# Mutating a minibinder against the phosphocarrier protein HPr

The surface this binder covers on the bacterial phosphocarrier protein HPr is mostly helical, a patch of hydrophobic side chains mixed with polar and charged ones. The binder is a 76-residue miniprotein with three helices.

Target sequence: MKTQRLILQCEGGLHLRVAAKAVREAQGRRATLHVDCEGCPRANACSILELLKLGAARGTPLELTADGPDEEEALRALTEVFTGGGGI

Starting binder: SNPSDFDPEPLMKVVPLMKKQKEALRLKRAGESPARVIQLLREIKEEMPKIRPMLSDNLQRQLERMMREFYRELAQ

The two are predicted to dock like this:
């Protein structure tokens, strides 16, 4: 199990396009992936509704948790989605 | 994964529903605006059956879990 703390950098926050990209990355992984932010229920990154329910604004601290064989790669991929630097 | 899980049209209808749930819980926990809470609950009850059939089976299951948790939290 690995954790990664980051600051959400996506313009417009964790909106539909960002959530969809995160779900696609999470569904391609063997590890389970979760996203936490203060004051919100923990979200399974494979669930687009749970991610949208977070409603995190740009600048919100997030904590990613990955548990599985590919947990390091899964964390790296999901981190890129939320930092806005790895996606087009 | 199911490509229809990412169809923006039905998801754009779910987002306002989630915002109404969040606002209703905030107001109830603060002890504020009971008439507004009642109005939000009525809107959620009226809108959910219209949105649900537009969703894939996977999203319907996720929505149902979300609704159960909402009412549980509201009762607290």
């Amino acid at each position: 199990m690995k954790t990664q703390r980051l600051i959400l950098q996506c313009e417009g926050g964790l909106h539909l396009r960002v959530a969809a990209k995160a779900v696609r990355e999470a569904q391609g992984r063997r590890a389970t992936l979760h996203v936490d932010c203060e004051g919100c229920p923990r979200a399974n990154a494979c669930s687009i509704l749970e991610l949208l329910k977070l409603g995190a604004a740009r600048g919100t601290p997030l904590e990613l948790t990955a548990d599985g064989p590919d947990e390091e790669e899964a964390l790296r991929a999901l981190t890129e989605v939320f930092t806005g630097g790895g996606g087009i | 994964s199911n490509p229809s899980d990412f169809d923006p049209e039905p998801l754009m209808k779910v987002v306002p529903l989630m915002k109404k749930q969040k606002e209703a819980l905030r107001l109830k926990r603060a002890g504020e605006s009971p008439a507004r809470v009642i109005q939000l609950l009525r809107e959620i009850k009226e809108e959910m059956p219209k949105i649900r059939p537009m969703l894939s089976d996977n999203l319907q299951r996720q929505l149902e879990r979300m609704m159960r948790e909402f009412y549980r939290e509201l009762a607290q």

In the starting model, the binder's Phe6 lies against the target's Ala20, Val23, Arg24 and Ile48, and its Leu11 against Leu16 and Ile48. Binder Met18 meets target Leu52 and Lys53. From the binder's third helix, Leu59 touches Leu49, Met66 touches Lys53, and Gln62 rests on Ser47 and Leu49, hydrogen bonding to the serine.

Every structure here, and every gain, loss or tie, is computed rather than measured. Each mutant is built on the best design so far and compared with it.

## Leu11 to Phe

What does an aromatic ring do at this contact in the binder's first helix?

Result: Predicted binding is reduced. Leucine packs against the target's Leu16 and Ile48, whereas the mutant has no reliable docked position. Phenylalanine is also hydrophobic, so its size or flat shape may be the problem.

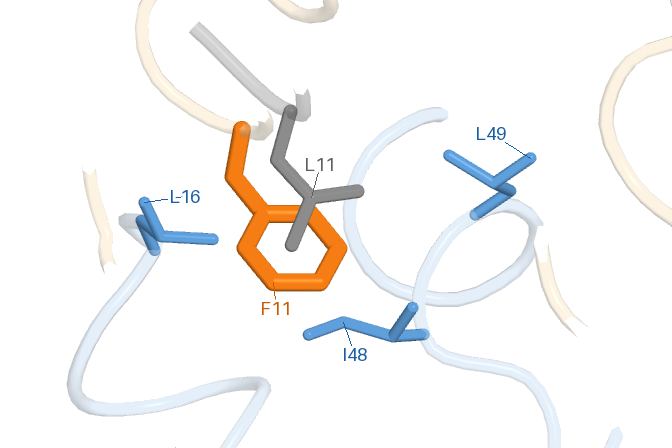
Leu11 to Phe beside target Leu16, Ile48 and Leu49, with the old side chain gray, the new one orange and target residues blue. In every panel, a dashed line is a polar contact in that particular model; only those that persist from model to model count as bonds in the text.

## Met48 to Ala

Does shortening this side chain in the binder's second helix matter?

Result: Predicted binding is essentially unchanged. Neither residue makes steady contact with HPr, and Met48 stays.

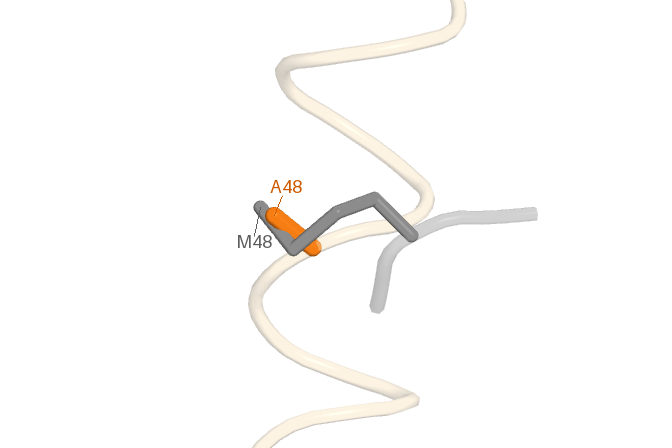
Met48 to Ala, with no target residue close enough to draw.

## Gln62 to Met

Can methionine stand in for the binder's glutamine?

Result: Predicted affinity decreases, and the binder's placement becomes uncertain. Methionine is similar in length but lacks the amide that hydrogen bonds to the target's Ser47, a likely reason for the loss.

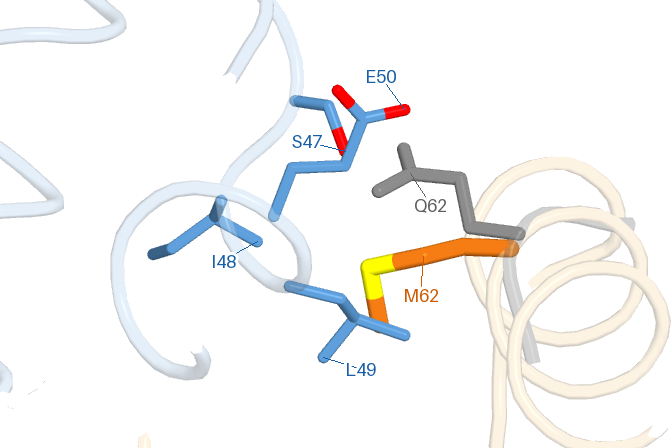
Gln62 to Met, laid onto the earlier design's pose, near target Ser47, Ile48 and Leu49.

## Met18 to Ile and Pro53 to Ala

What happens when the binder's first and second helices change together?

Result: Predicted binding is improved. Ile18 keeps methionine's contact with the target's Leu52 but, in this model, not with Lys53. That lysine gains two binder partners: Lys22 hydrogen bonds to its backbone, and Glu73 forms a salt bridge with it.

Binder position 53 makes no steady contact either way, though alanine generally suits a helix better than proline. The shorter isoleucine might leave room for the new polar contacts, but neither mutation can be credited alone. Both are carried forward.

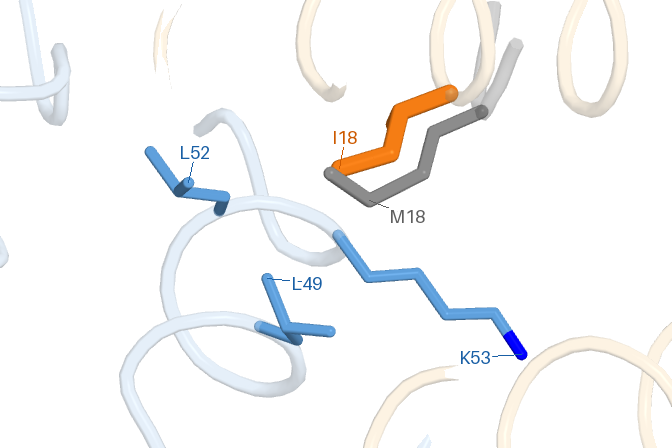
Met18 to Ile beside target Leu49, Leu52 and Lys53.

## Leu11 to Trp

How does the largest side chain fare at binder position 11?

Result: Predicted affinity decreases sharply. No dependable complex replaces the one in which leucine meets the target's Leu16 and Ile48. As with phenylalanine, the ring probably fits this spot poorly.

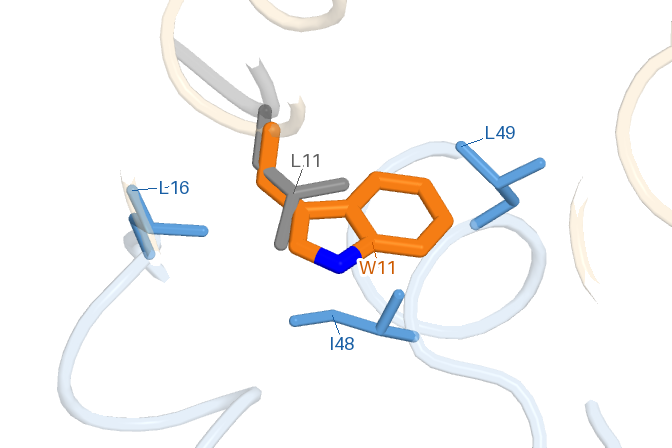
Leu11 to Trp near target Leu16, Ile48 and Leu49.

## Leu55 to Met

What does a longer, flexible side chain do in the loop before the binder's third helix?

Result: Predicted binding is greatly improved. Leucine has no steady target contact, while methionine just grazes the target's Leu49. Elsewhere, binder Lys22 now packs against Lys53, and binder Gln62 gains a hydrogen bond to the backbone of Ile48.

So light a touch hardly explains so large a gain; methionine may help the neighboring interface settle. Met55 joins the best design so far.

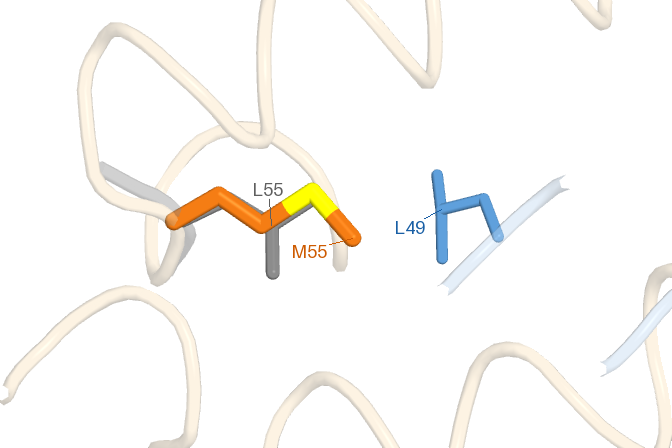
Leu55 to Met beside target Leu49.

## Gln62 to Phe

Can a ring take the place of the binder's amide?

Result: There is a large decrease in predicted affinity, with no trustworthy pose. Gln62 by now hydrogen bonds to the target's Ser47 and to the backbone of Ile48 and Leu49. Phenylalanine, like methionine, cannot supply those bonds, which suggests that hydrophobic packing is not enough here.

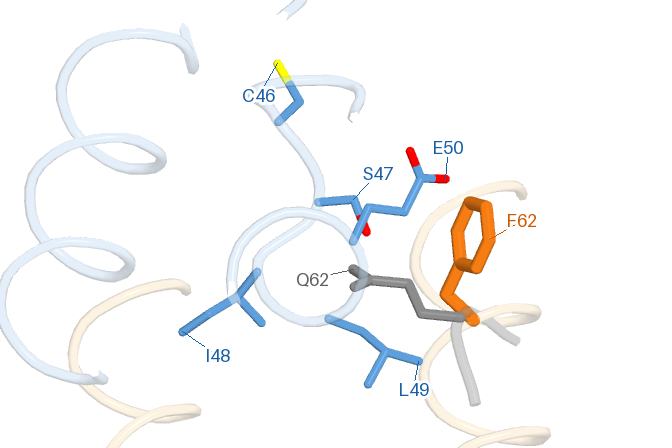
Gln62 to Phe near target Cys46, Ser47, Ile48, Leu49 and Glu50.

## Leu11 to Gln

What about a polar side chain at binder position 11?

Result: Predicted binding is strongly reduced, and the model cannot place the binder with confidence. An amide is a poor partner for the target's oily Leu16 and Ile48. Taken with the aromatic mutants, this suggests the site needs both leucine's shape and its hydrophobicity.

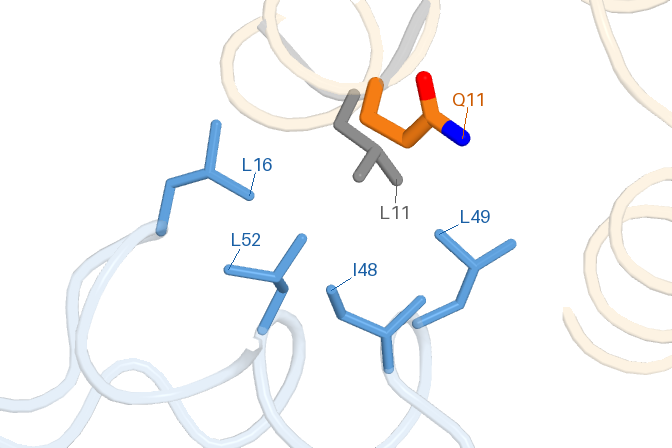
Leu11 to Gln, laid onto the earlier design's pose, near target Leu16, Ile48, Leu49 and Leu52.

## Pro16 to Lys

What follows from replacing a proline within the binder's first helix?

Result: Predicted affinity increases. Neither residue touches HPr steadily, so contacts do not explain the gain. Lysine has the backbone NH that proline lacks, and may steady the helix carrying Leu11 and Ile18. Lys16 is kept.

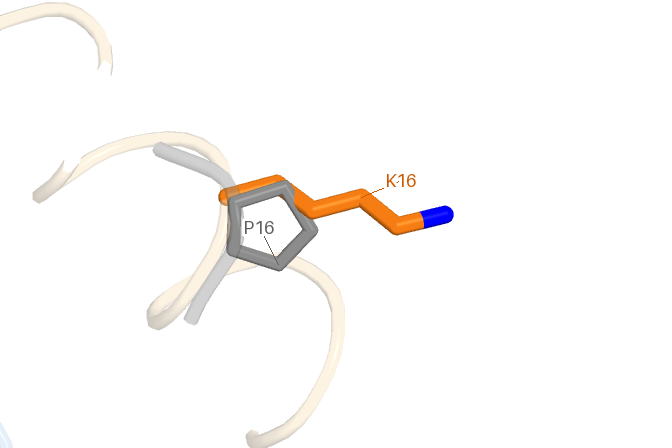
Pro16 to Lys, with no target residue within drawing range.

## Met54 to Glu

Does a negative charge at the end of the binder's second helix register?

Result: Predicted binding stays about the same. Unlike neighboring Met55, this position has no lasting contact with HPr, before or after. Met54 remains.

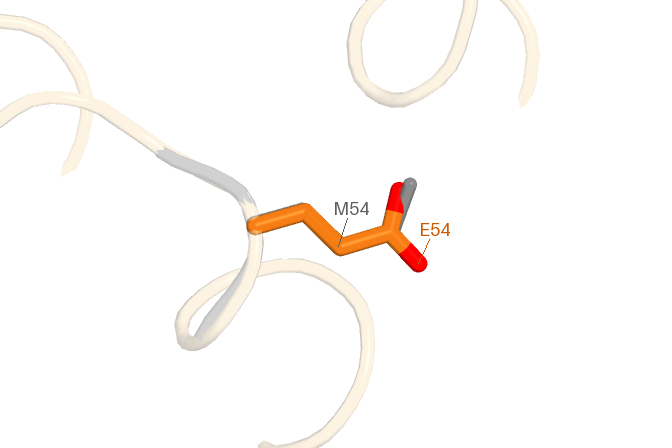
Met54 to Glu, too far from the target for any of its residues to appear.

## Arg29 to Lys

What comes of exchanging positive residues in the binder's first helix?

Result: Predicted affinity holds level. The charge is preserved and neither side chain engages the target, so Arg29 is retained.

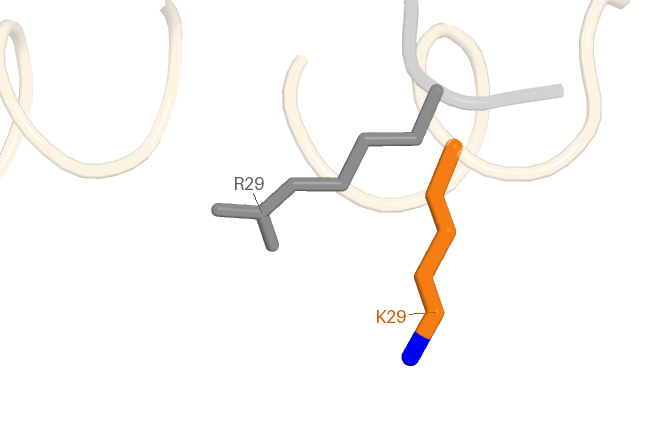
Arg29 to Lys, with no target residue nearby to show.

## Lys45 to Arg

And the opposite exchange in the binder's second helix?

Result: It leaves predicted binding effectively unchanged. Arginine offers more hydrogen bond donors, but like lysine it finds no steady partner on HPr. The mutation is set aside.

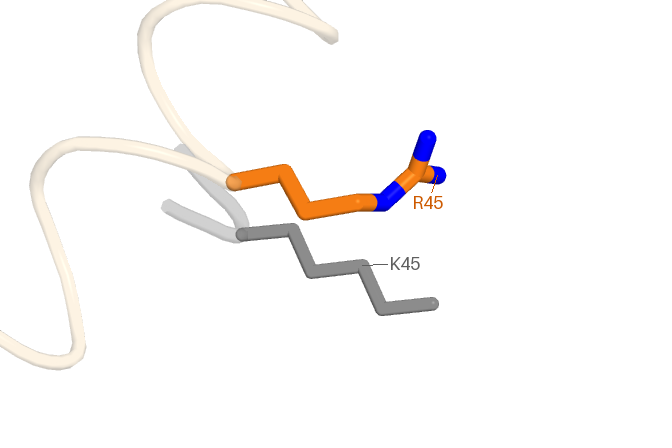
Lys45 to Arg, with no target residue near enough to include.

## Leu17 to Met

How does methionine do next to the binder's Ile18?

Result: Predicted affinity hardly moves. The same substitution helps at position 55, but here neither residue has steady contact with the target. Leu17 stays.

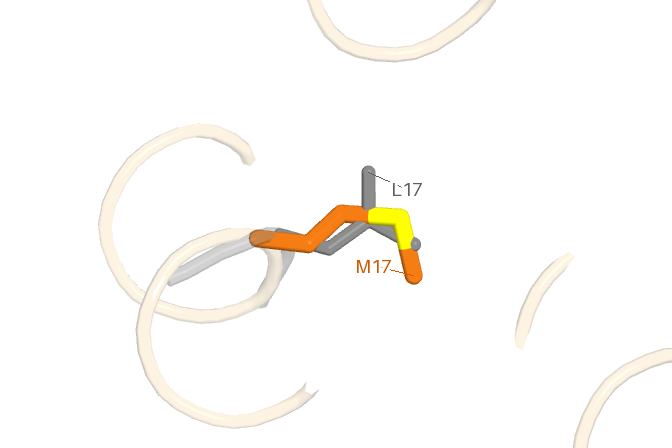
Leu17 to Met, with no target residue in range.

## Leu17 to Met and Glu64 to Asp

What if that mutation is paired with a shorter acid in the binder's third helix?

Result: The pair is about neutral for predicted binding. Neither position engages HPr in either form, and neither mutation is adopted.

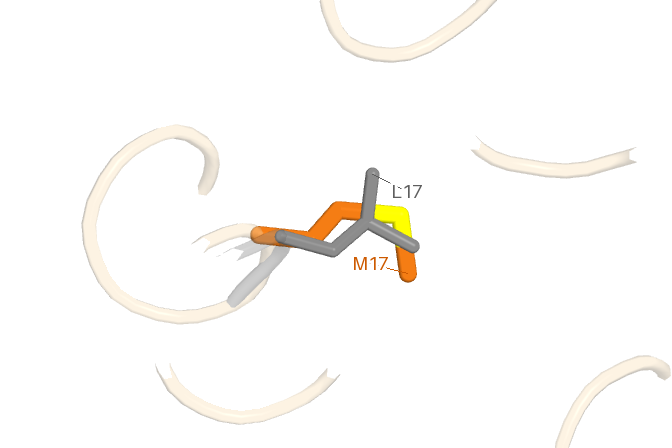
Leu17 to Met in the double mutant, with no target residue close enough to draw.

## Phe6 to Tyr and Lys22 to Ile

What happens when the binder's loop ring gains a hydroxyl and a first-helix lysine turns hydrophobic?

Result: Predicted affinity decreases steeply, and no reliable pose emerges. Tyrosine adds a polar group where Phe6 nestles among the target's Ala20, Val23, Arg24 and Ile48. Isoleucine cannot reproduce Lys22's side-chain hydrogen bond to the backbone of target Lys53. Either change, or both, could be responsible.

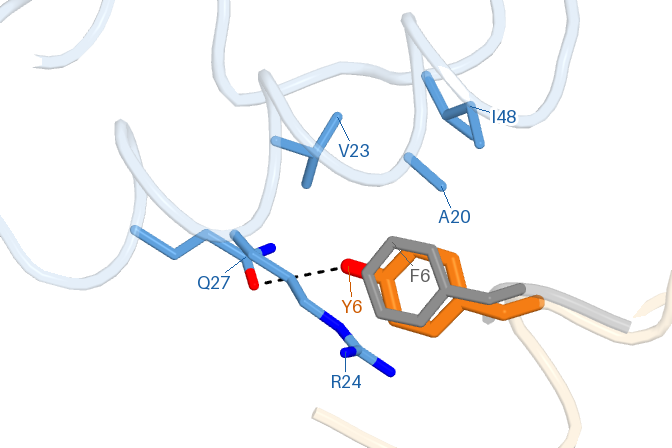
Phe6 to Tyr near target Ala20, Val23, Arg24, Gln27 and Ile48.

## Lys45 to Arg and Glu46 to Ile

How do adjacent mutations in the binder's second helix play out?

Result: Predicted binding is much as before. Although a negative charge is removed, neither position contacts HPr steadily, before or after. Both original residues remain.

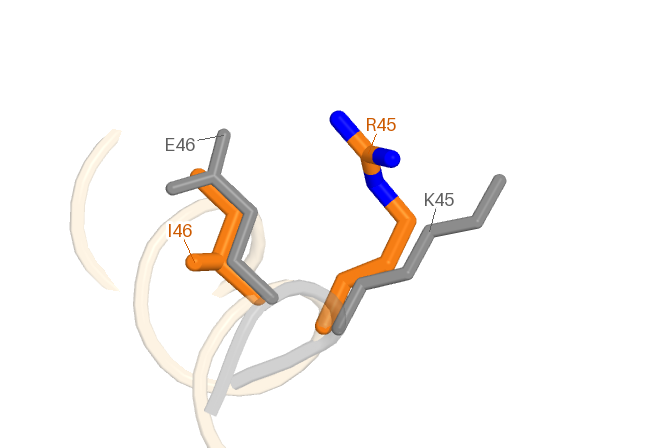
Lys45 to Arg and Glu46 to Ile, with no target residue near enough to show.

## Leu74 to Phe

What does a ring do near the end of the binder's third helix?

Result: No real change appears in predicted affinity. Neighboring Glu73 reaches the target's Lys53, but neither residue at position 74 holds a target contact. Leu74 stays.

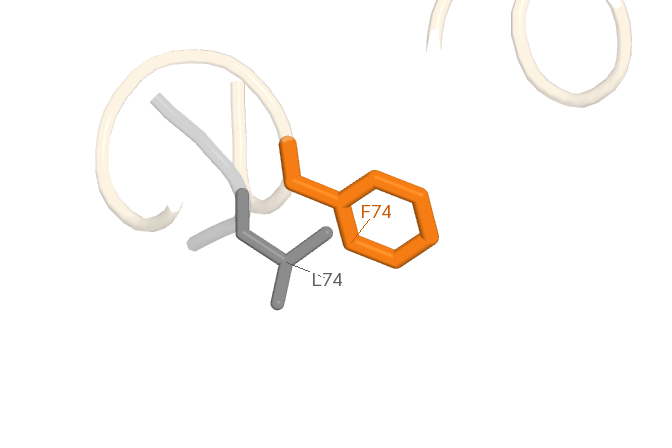
Leu74 to Phe, with no target residue within drawing distance.

## Phe6 to Tyr and Leu11 to Tyr

How do tyrosines fare at two binder positions that share the target's Ile48?

Result: Predicted binding is greatly reduced. The original residues cover a largely hydrophobic patch from target Leu16 to Ile48, and the mutant has no convincing placement on it. Tyr11 combines bulk and polarity, each apparently unwelcome there, so the loss cannot be pinned on Tyr6.

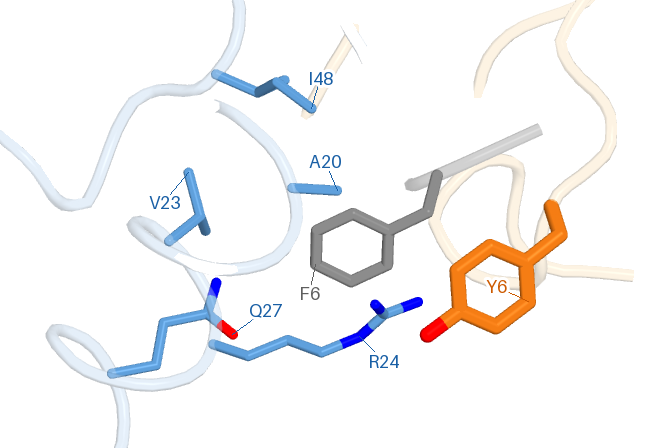
Phe6 to Tyr, laid onto the earlier design's pose, near target Ala20, Val23, Arg24 and Ile48.

## The best design overall

The best design carries Pro16 to Lys, Met18 to Ile, Pro53 to Ala and Leu55 to Met. Its predicted binding is greatly improved over the start, and its interface is modelled with confidence.

Final binder: SNPSDFDPEPLMKVVKLIKKQKEALRLKRAGESPARVIQLLREIKEEMPKIRAMMSDNLQRQLERMMREFYRELAQ

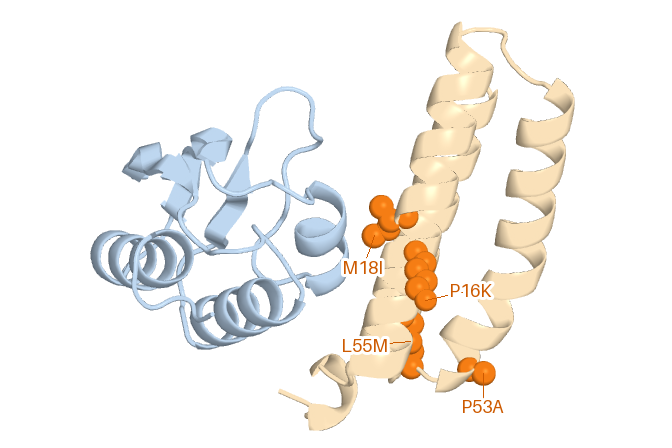
The final complex, with the target pale blue, the binder pale orange and side chains that differ from the start as orange spheres.

## What HPr wants from a binder

The predictions favor a close-fitting hydrophobic face. Binder Phe6 covers target Ala20, Val23, Arg24 and Ile48, while Leu11 meets Leu16 and Ile48. Around them, binder Met12 packs against Leu16, Val14 and Leu63 against Leu49, Val15 against Leu52, and Ile18 against Leu52 and, in the final model, Lys53.

They also favor specific polar partners. The amide of binder Gln62 bonds to target Ser47 and the backbone of Ile48 and Leu49. Target Lys53 takes a backbone hydrogen bond from Lys22 and a salt bridge from the acidic Glu73. In supporting positions, the models prefer Met55 in the loop and Lys16 over a helical proline.

The changes to avoid are rings or glutamine at binder position 11 and hydrophobic replacements for Gln62. Tyr6 and Ile22 call for caution, though neither is tested alone. Most other changes away from the interface leave predicted binding where it is.